# Reshaping a minibinder for a PAP2 family phosphatase

The binder covers a stretch of largely nonpolar helical surface and an adjoining polar pocket on a PAP2 family phosphatase from an Acidimicrobiales bacterium. The structures and binding effects described here, however plausible, are computed and not measured.

Target sequence: MTFDGWIDDRLDAVRGNPVIDRWMYSASVFGDDGKGWIAASLLTSLRKPEPARAFLRHLAWLGIESALVNGPAKGAVRRERPVHDRTHPHRLRRPSNSSFPSGHAASAATMATLLSEDGMAPLWWGIALSVAVSRVYVGVHHASDVAGGLAIGTAIGLAARHVRLPLVDPPPPAPPVDPA

Starting binder, 63 residues: MELIIKFLKAIFSDDDEEMKKFMKELEEKIKEMEESDDDDEEEKYIVYVLYYFLYFQLKFRYD

The predicted pose of the binder on its target:
């Protein structure tokens, strides 16, 4: 039995429960296009001395994470998504790109890392793990895709704590051209 | 601040055309800043961050 299979089997025991279904699908929607994280960053940044700069820092790193994960990382690995998708809610997206790594999980880990700089780490990581697990629950990622996403996203978030983006300008140019 | 509000309206509209419309507005501001001696570094940072976030969001939409 594989790690992916074992995790998926454990989740199968609760799929169909109306409360857990709502929780998992809401968590996935929270992570769609980073919108939940953008809203969270805005709300927390409003309390800081320079709200616009705090928000833009979070947005810049979310964008960097998204570009790295959804571009070169997915391009390099090329993994098929689970075929175990009998009945899914009509409102969730069904992506066709590489399964590894999970973009939702990577974004969640990066944002949980950055938002936790101002406290409330259990809240942000609770939401992040809910978002991450939801991707396996809804059948769009293997558990190992999510684990890889969480690892990569956390690494990016930790690096972001030590990297100062130039707020004085010039801003970074367009991301490097993909060598492949 | 006004650009950030417009960004939020675009991203939360769930309408790709609204995002593309705002991106065109940002492109025009980038051209204006590159042709001008205006060196408002904070506005440049705002415009570039918002523009490239939207660019990669539309390019790499799916997870």
């Amino acid at each position: 039995m594989t790690f992916d299979g074992w995790i998926d089997d454990r989740l199968d025991a609760v799929r169909g429960n109306p409360v857990i279904d709502r929780w998992m699908y809401s968590a996935s929607v929270f992570g769609d296009d980073g919108k939940g994280w953008i809203a969270a960053s805005l709300l927390t940044s409003l309390r800081k001395p320079e709200p616009a700069r705090a928000f833009l820092r979070h947005l810049a790193w979310l964008g960097i994470e998204s570009a790295l994960v959804n571009g070169p990382a997915k391009g390099a690995v090329r993994r098929e998504r689970p075929v175990h998708d009998r009945t899914h809610p009509h409102r969730l997206r069904r992506p066709s790109n590489s399964s590894f790594p999970s973009g939702h999980a990577a974004s969640a880990a990066t944002m949980a890392t950055l938002l936790s700089e101002d406290g409330m780490a259990p809240l942000w990581w609770g939401i992040a793990l809910s978002v991450a697990v939801s991707r396996v629950y809804v059948g769009v990622h293997h558990a190992s895709d999510v684990a890889g996403g969480l690892a990569i996203g956390t690494a990016i978030g930790l690096a972001a704590r030590h990297v100062r983006l130039p707020l004085v300008d010039p801003p970074p140019p367009a991301p490097p051209v993909d060598p492949a | 601040m006004e650009l950030i509000i417009k960004f939020l309206k675009a991203i939360f509209s769930d309408d790709d055309e609204e995002m593309k419309k705002f991106m065109k507005e940002l492109e025009e501001k980038i051209k204006e800043m590159e042709e001008s001696d205006d060196d408002d570094e904070e506005e440049k940072y705002i415009v570039y961050v918002l523009y490239y976030f939207l660019y990669f969001q539309l390019k790499f939409r799916y997870d």

The binder's first and third helices lie against the target around Leu56 and Leu59, and its tail reaches the pocket near target Lys74 and His104. Each variant is compared with the reference, the best design so far. Every replacement is in the binder.

## p.Asp14Gly + p.Lys44Thr

Loop residue Asp14 forms a salt bridge with target Lys35, while Lys44 in helix 3 has no lasting contact. What happens when both charges go?

Prediction: Binding is weaker. Gly14 only grazes Lys35, and Thr44 finds no partner. The lost bridge is a possible cause, but this pair of replacements cannot establish that.

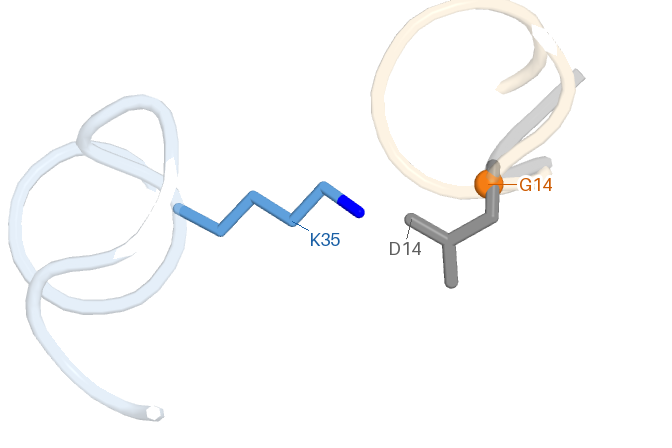
p.Asp14Gly near target Lys35, with the old side chain gray, the new orange and target residues blue, as in all close-ups. Only one of the repeated predictions is pictured each time, with dashes for its possible hydrogen bonds; the text counts only contacts that most of the models share.

## p.Phe7His + p.Tyr45Phe

Phe7 in helix 1 rests on target Leu59, and Tyr45 in helix 3 on target Leu56 and Leu167. Will other aromatic rings serve?

Prediction: Affinity is far lower, and no reliable pose emerges. A polar histidine may suit the leucine surface poorly, though neither replacement is isolated.

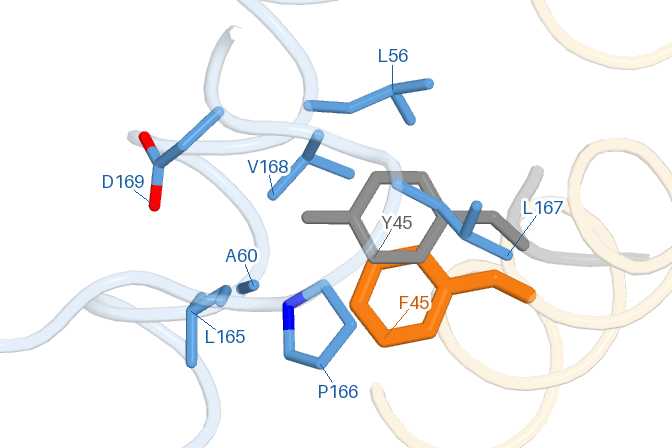
p.Tyr45Phe with target Leu56, Ala60 and Leu167.

## p.Ile4Gln + p.Glu41Arg + p.Phe56Glu

Ile4 in helix 1 sits against target Ala52, Phe55 and Leu56. In helix 3, Glu41 brushes target Val168 and Phe56 covers target Ala67. How does this more polar set fare?

Prediction: It scores far below the reference and cannot be placed with confidence. Putting polar groups at two nonpolar contacts probably costs hydrophobic packing.

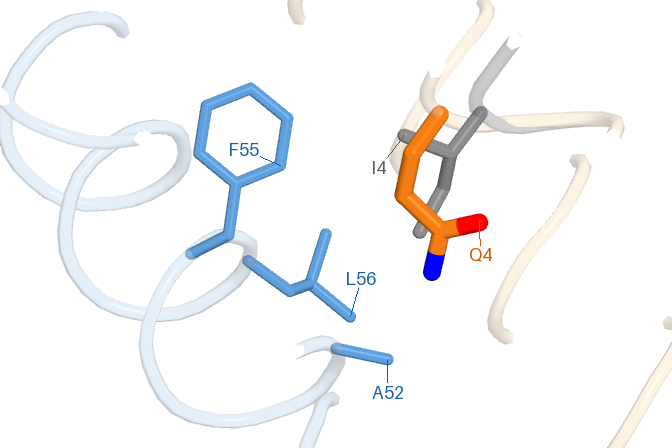
p.Ile4Gln with target Ala52, Phe55 and Leu56.

## p.Met1Pro + p.Phe56Leu + p.Arg61Leu

Met1 skims target Ala52, and Phe56 lies on target Ala67. In the tail, Arg61 pairs with target Asp33 but also presses against the like-charged target Arg93. What do proline and leucine do here?

Prediction: Binding is much weaker, with no dependable pose. Without contacts to inspect, the cause remains open.

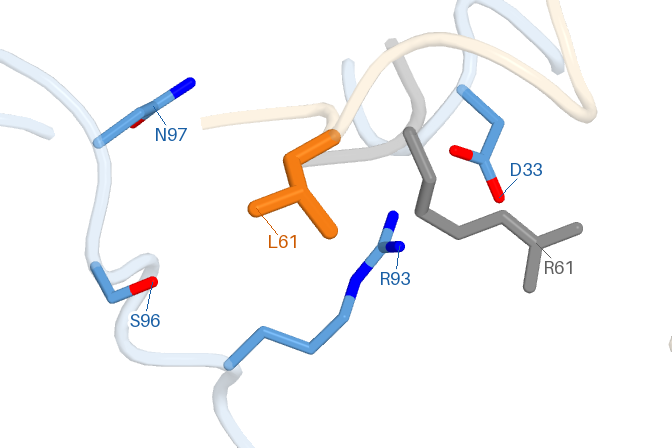
p.Arg61Leu with target Asp33, Arg93 and Asn97.

## p.Phe7Met + p.Leu50Phe

Phe7 touches target Leu59, and Leu50 in helix 3 touches target Leu56. Can the ring move from one helix to the other?

Prediction: The exchange is very harmful. Phe50 reaches both leucines, but Met7 hardly meets Leu59, and binder Ile4 loses target Ala52 and Phe55. The redistributed bulk may unseat helix 1.

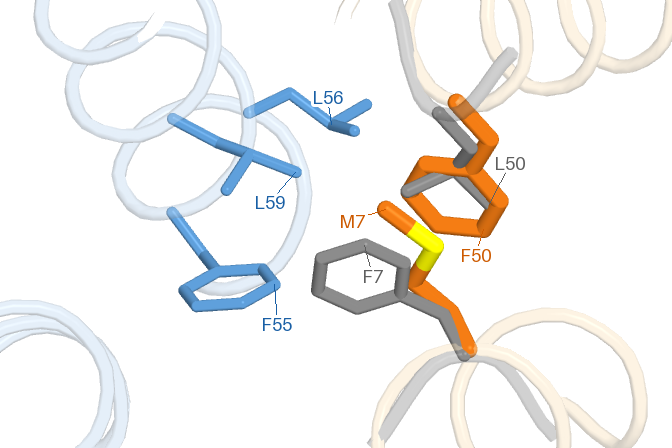
p.Leu50Phe and p.Phe7Met with target Phe55, Leu56 and Leu59.

## p.Asp14Gly + p.Phe56Leu + p.Gln57His

Asp14 bridges to target Lys35, Phe56 covers target Ala67, and Gln57 in helix 3 hydrogen-bonds to target Asp33. How much rides on these contacts?

Prediction: Together the replacements are harmless, and the reference stays. The bridge and the Asp33 hydrogen bonds go, but His57 still rests on Asp33 and Leu56 of the binder meets target Gly63 and Ala67. New backbone hydrogen bonds from binder Phe60 to target Ser66 and Asn70 may compensate.

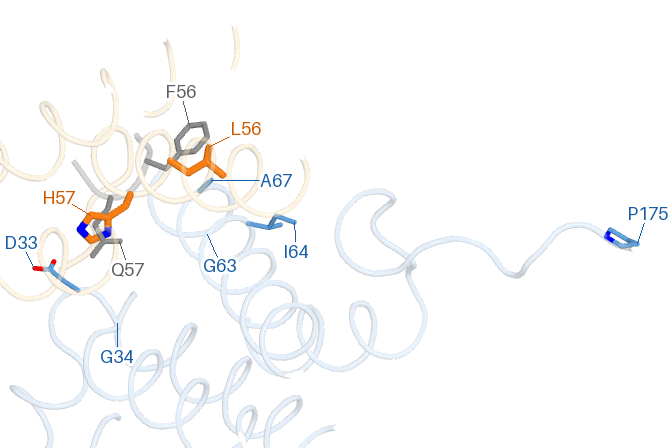
p.Phe56Leu and p.Gln57His with target Asp33, Gly63 and Ala67.

## p.Tyr52Arg + p.Tyr62Phe + p.Asp63Asn

Tyr52 in helix 3 touches target Ala174, and Tyr62's backbone bonds to target Asn97. Terminal Asp63 forms salt bridges with target Lys74 and Arg135 and hydrogen bonds with target His104 and His141. What follows from changing all three?

Prediction: Affinity is lower. Arg52 has no stable partner, while Phe62 settles against target Asp33, Leu62 and Ser66. Asn63 makes backbone hydrogen bonds but no salt bridges, suggesting that the pocket prefers a charged side chain.

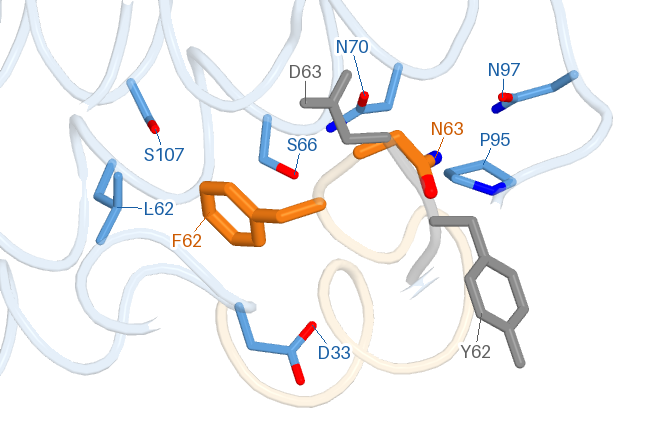
p.Asp63Asn and p.Tyr62Phe with target Asp33, Leu62, Ser66 and Pro95.

## p.Tyr45Phe + p.Gln57Ser

Tyr45 lies on target Leu56 and Leu167, and Gln57 bonds to target Asp33. What is the effect of trimming both?

Prediction: The variant scores below the reference. Phe45 trades Leu56 for target Leu165, and Ser57 seems too short to reach Asp33. A pose survives with Phe45, which hints that His7 contributed to the earlier loss of one.

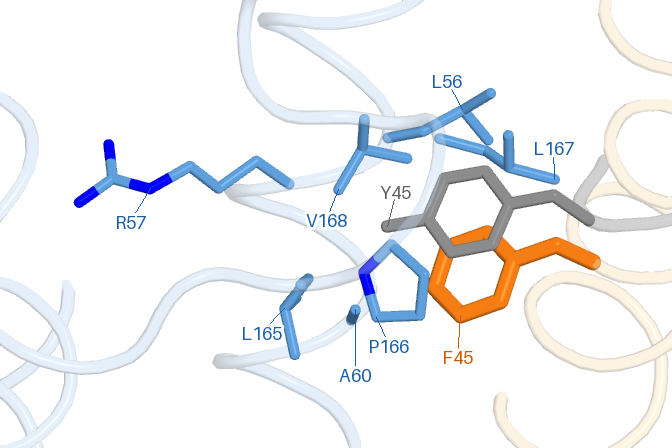
p.Tyr45Phe with target Leu56, Leu165 and Leu167.

## p.Leu8Lys + p.Glu41Gln

Leu8 in helix 1 meets target Leu42, and Glu41 only brushes target Val168. Can lysine stand in for leucine?

Prediction: Binding is weaker. Lys8 still touches Leu42, and Gln41 has no lasting contact. A charge beside a nonpolar patch may be costly even when packing persists.

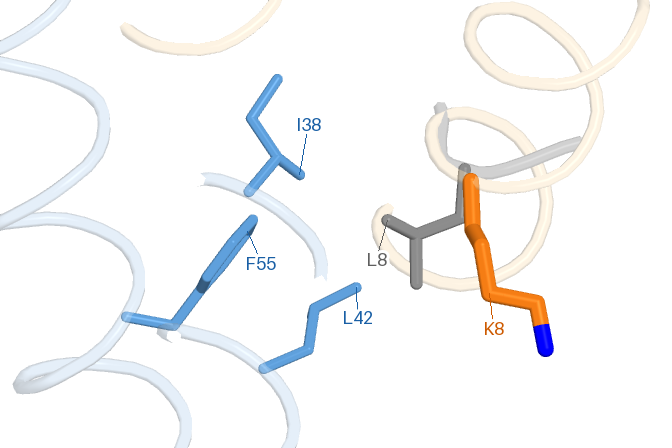
p.Leu8Lys with target Ile38, Leu42 and Phe55.

## p.Glu41Leu + p.Tyr52Leu + p.Phe53Trp

Glu41 grazes target Val168, and Tyr52 touches target Ala174. Phe53 in helix 3 nestles among target Ile38, Leu59, Leu62 and Gly63. How is a larger ring received in this company?

Prediction: Affinity is much lower. Leu41 gains target Leu167 and Leu52 loses its partner, while Trp53 keeps only Ile38 and Leu59. Tryptophan may be too large to sit as deeply as phenylalanine.

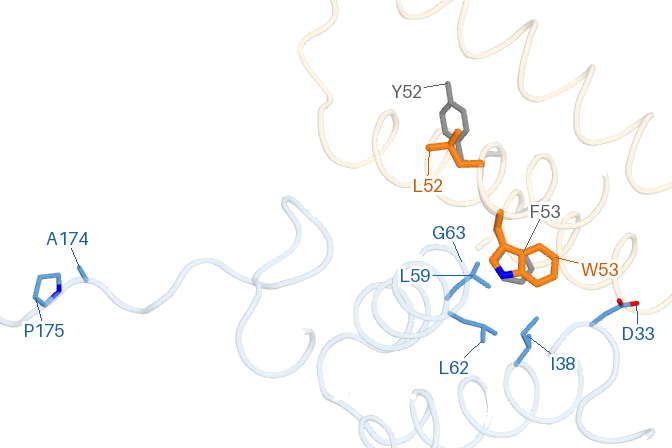
p.Phe53Trp and p.Tyr52Leu with target Ile38, Leu59, Leu62, Gly63 and Ala174.

## p.Ile46Thr + p.Val49Thr + p.Tyr62Ser

In helix 3, Ile46 touches target Leu56, and Val49 touches target Leu56, Leu59 and Ala60. Tyr62 bonds to target Asn97 through its backbone. What do small hydroxyl side chains bring?

Prediction: Binding is stronger, and this variant becomes the reference. Both threonines, branched like their predecessors, preserve the packing. Ser62 hydrogen-bonds to target Asn70 and Asn97, which may help seat the tail, although binder Asp63 loses its bridge to target Arg135. The credit belongs to the set.

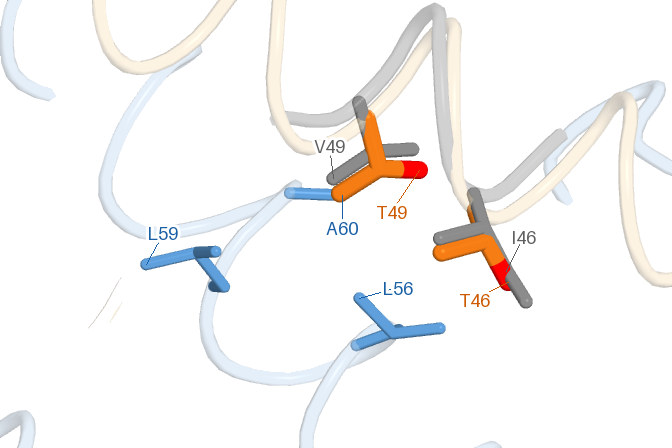
p.Val49Thr and p.Ile46Thr with target Leu56, Leu59 and Ala60.

## p.Glu27Met + p.Glu34Val

Both glutamates lie in helix 2, without sustained target contact. Does making them nonpolar matter?

Prediction: Affinity is essentially unchanged, and the reference stays. Neither new side chain engages the target, which probably explains the indifference.

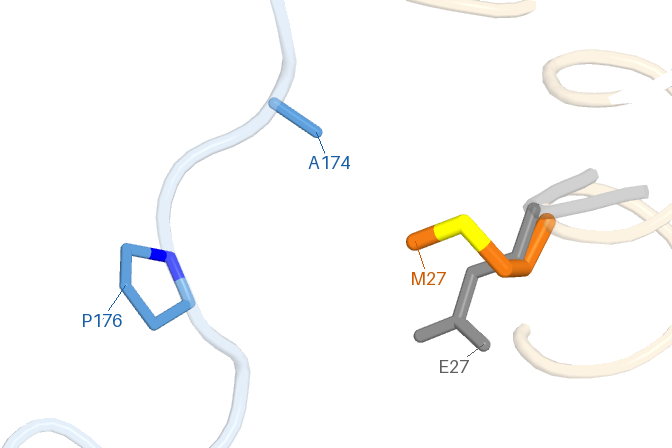
p.Glu27Met with target Ala174 and Pro176.

## p.Met23Glu + p.Lys59Leu + p.Asp63Asn

Met23 in helix 2 and Lys59 in helix 3 have no regular partners. Asp63 now bridges to target Lys74 and Arg81 amid a web of hydrogen bonds. How does the amide fare in this setting?

Prediction: The variant scores far below the reference. Glu23 and Leu59 of the binder remain unengaged, and Asn63 has only a backbone bond to target Ser96. Losing the side-chain charge likely releases the tail from the pocket.

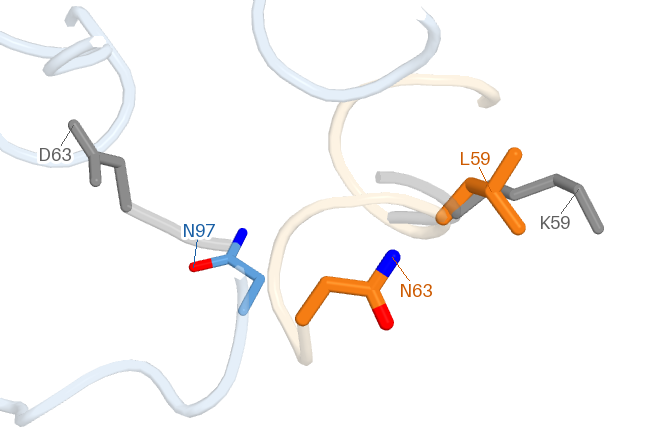
p.Asp63Asn and p.Lys59Leu near target Asn97, with the old binder laid onto the new pose.

## p.Phe7Val + p.Asp63Thr

Phe7 rests on target Leu59, and Asp63 pairs with target Lys74 and Arg81. Will compact, branched residues do?

Prediction: The pair is strongly harmful. Val7 loses Leu59. Thr63 hydrogen-bonds to Lys74 and, through its backbone, to target Arg135, but forms no salt bridge. Both losses plausibly contribute.

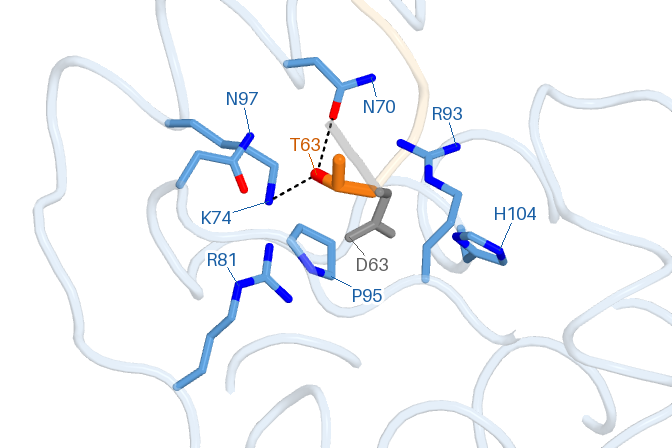
p.Asp63Thr with target Lys74, Arg81, Pro95 and His104.

## p.Gln57His + p.Arg61Pro

Gln57 hydrogen-bonds to target Asp33. Arg61 forms a salt bridge with that same residue, close to positive target Arg93. What comes of replacing both partners of Asp33?

Prediction: Affinity is higher, making this the new reference. His57 rests on Asp33, and Pro61's backbone bonds to target Asn97. Proline may stiffen the tail while removing repulsion from Arg93. Charge relief alone seems insufficient, since the Leu61 variant lost its pose, though it carried other replacements too.

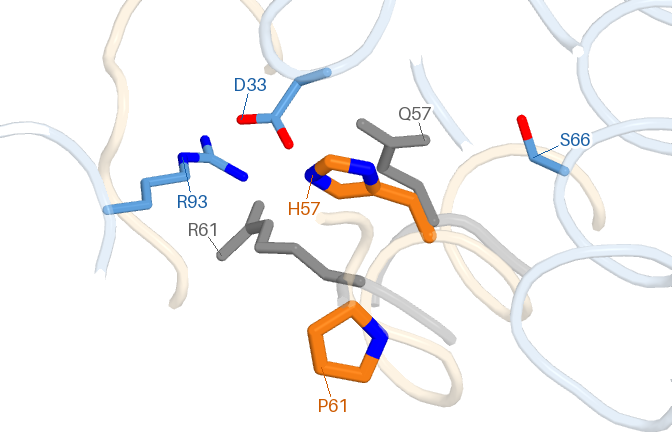
p.Arg61Pro and p.Gln57His with target Asp33, Ser66 and Arg93.

## p.Leu3Tyr + p.Lys9Ile

Leu3 and Lys9 sit in helix 1 with no persistent target contact. Do a ring and a branched chain change anything?

Prediction: The variant scores about level with the reference and is not carried forward. Neither residue gains a partner, so the interface probably feels little difference.

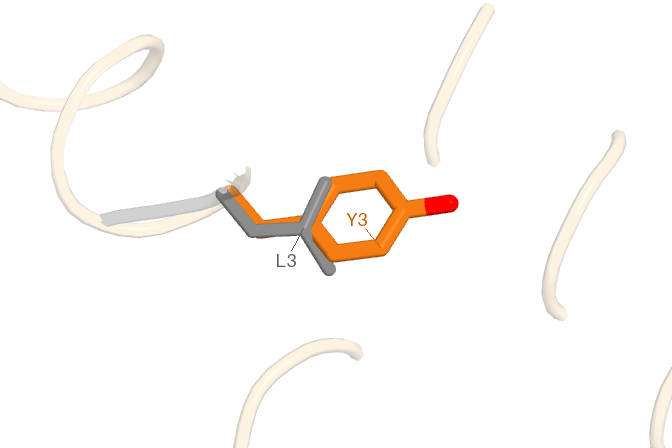
p.Leu3Tyr, with no target residue close enough to draw.

## p.Asp14Gly + p.Lys21Ala

Asp14 still bridges to target Lys35 but now also lies near negative target Asp33. Lys21 in helix 2 has no regular contact. What does removing these charges do?

Prediction: Binding is about the same, and the reference stands. Gly14 grazes Lys35, and Ala21 stays clear of the target. Lost attraction and lost repulsion may cancel. With Gly14 tolerated twice, Thr44 becomes the likelier problem in the first variant, though its contacts do not say why.

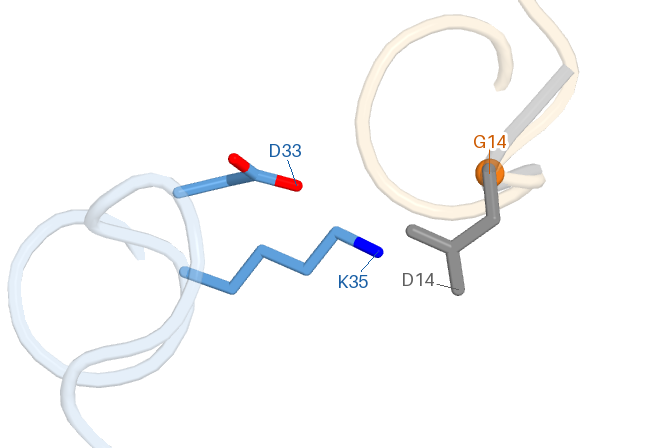
p.Asp14Gly with target Asp33 and Lys35.

## The resulting design

The best design carries p.Ile46Thr + p.Val49Thr + p.Gln57His + p.Arg61Pro + p.Tyr62Ser. Its predicted binding is far stronger than that of the starting binder, and its interface is modelled with confidence.

Final sequence: MELIIKFLKAIFSDDDEEMKKFMKELEEKIKEMEESDDDDEEEKYTVYTLYYFLYFHLKFPSD

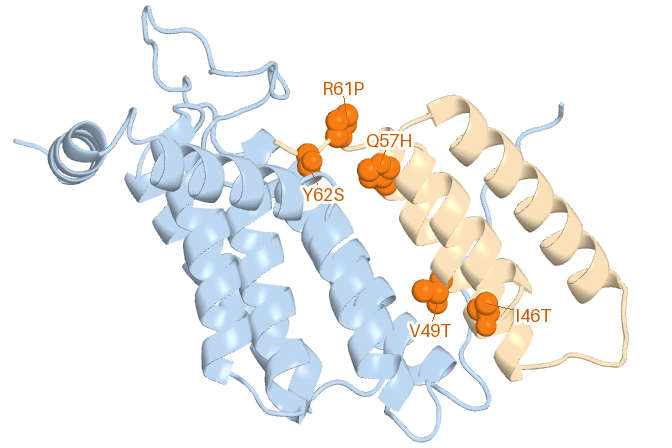
The final complex, with the target pale blue, the binder pale orange and side chains that differ from the start as orange spheres.

## What does this target want from a binder?

The predictions favor an acidic anchor in the pocket: binder Asp63, paired with target Lys74 and Arg81 and hydrogen-bonded to target Ser102, His104 and His141. Leading up to it, they favor His57 against target Asp33 and a compact Pro61 and Ser62, although Ser62 keeps no steady contact in the final model.

On the helical surface, they favor well-fitted nonpolar side chains: binder Ile4, Phe7, Tyr45 and Leu50 around target Leu56 and Leu59, Phe53 beside target Ile38 and Leu62, and Phe56 and Phe60 over target Ala67. Threonine fits binder positions 46 and 49, and leucine can be tolerated at 56.

Since replacements came in groups, the cautions are inferences. The predictions disfavor a neutral side chain at binder position 63, loss of Phe7, polar or charged residues at 4, 8 and 56, extra bulk at 50 and 53, and serine at 57. The Asp14 salt bridge appears dispensable, and changes confined to positions off the interface offer no predicted gain.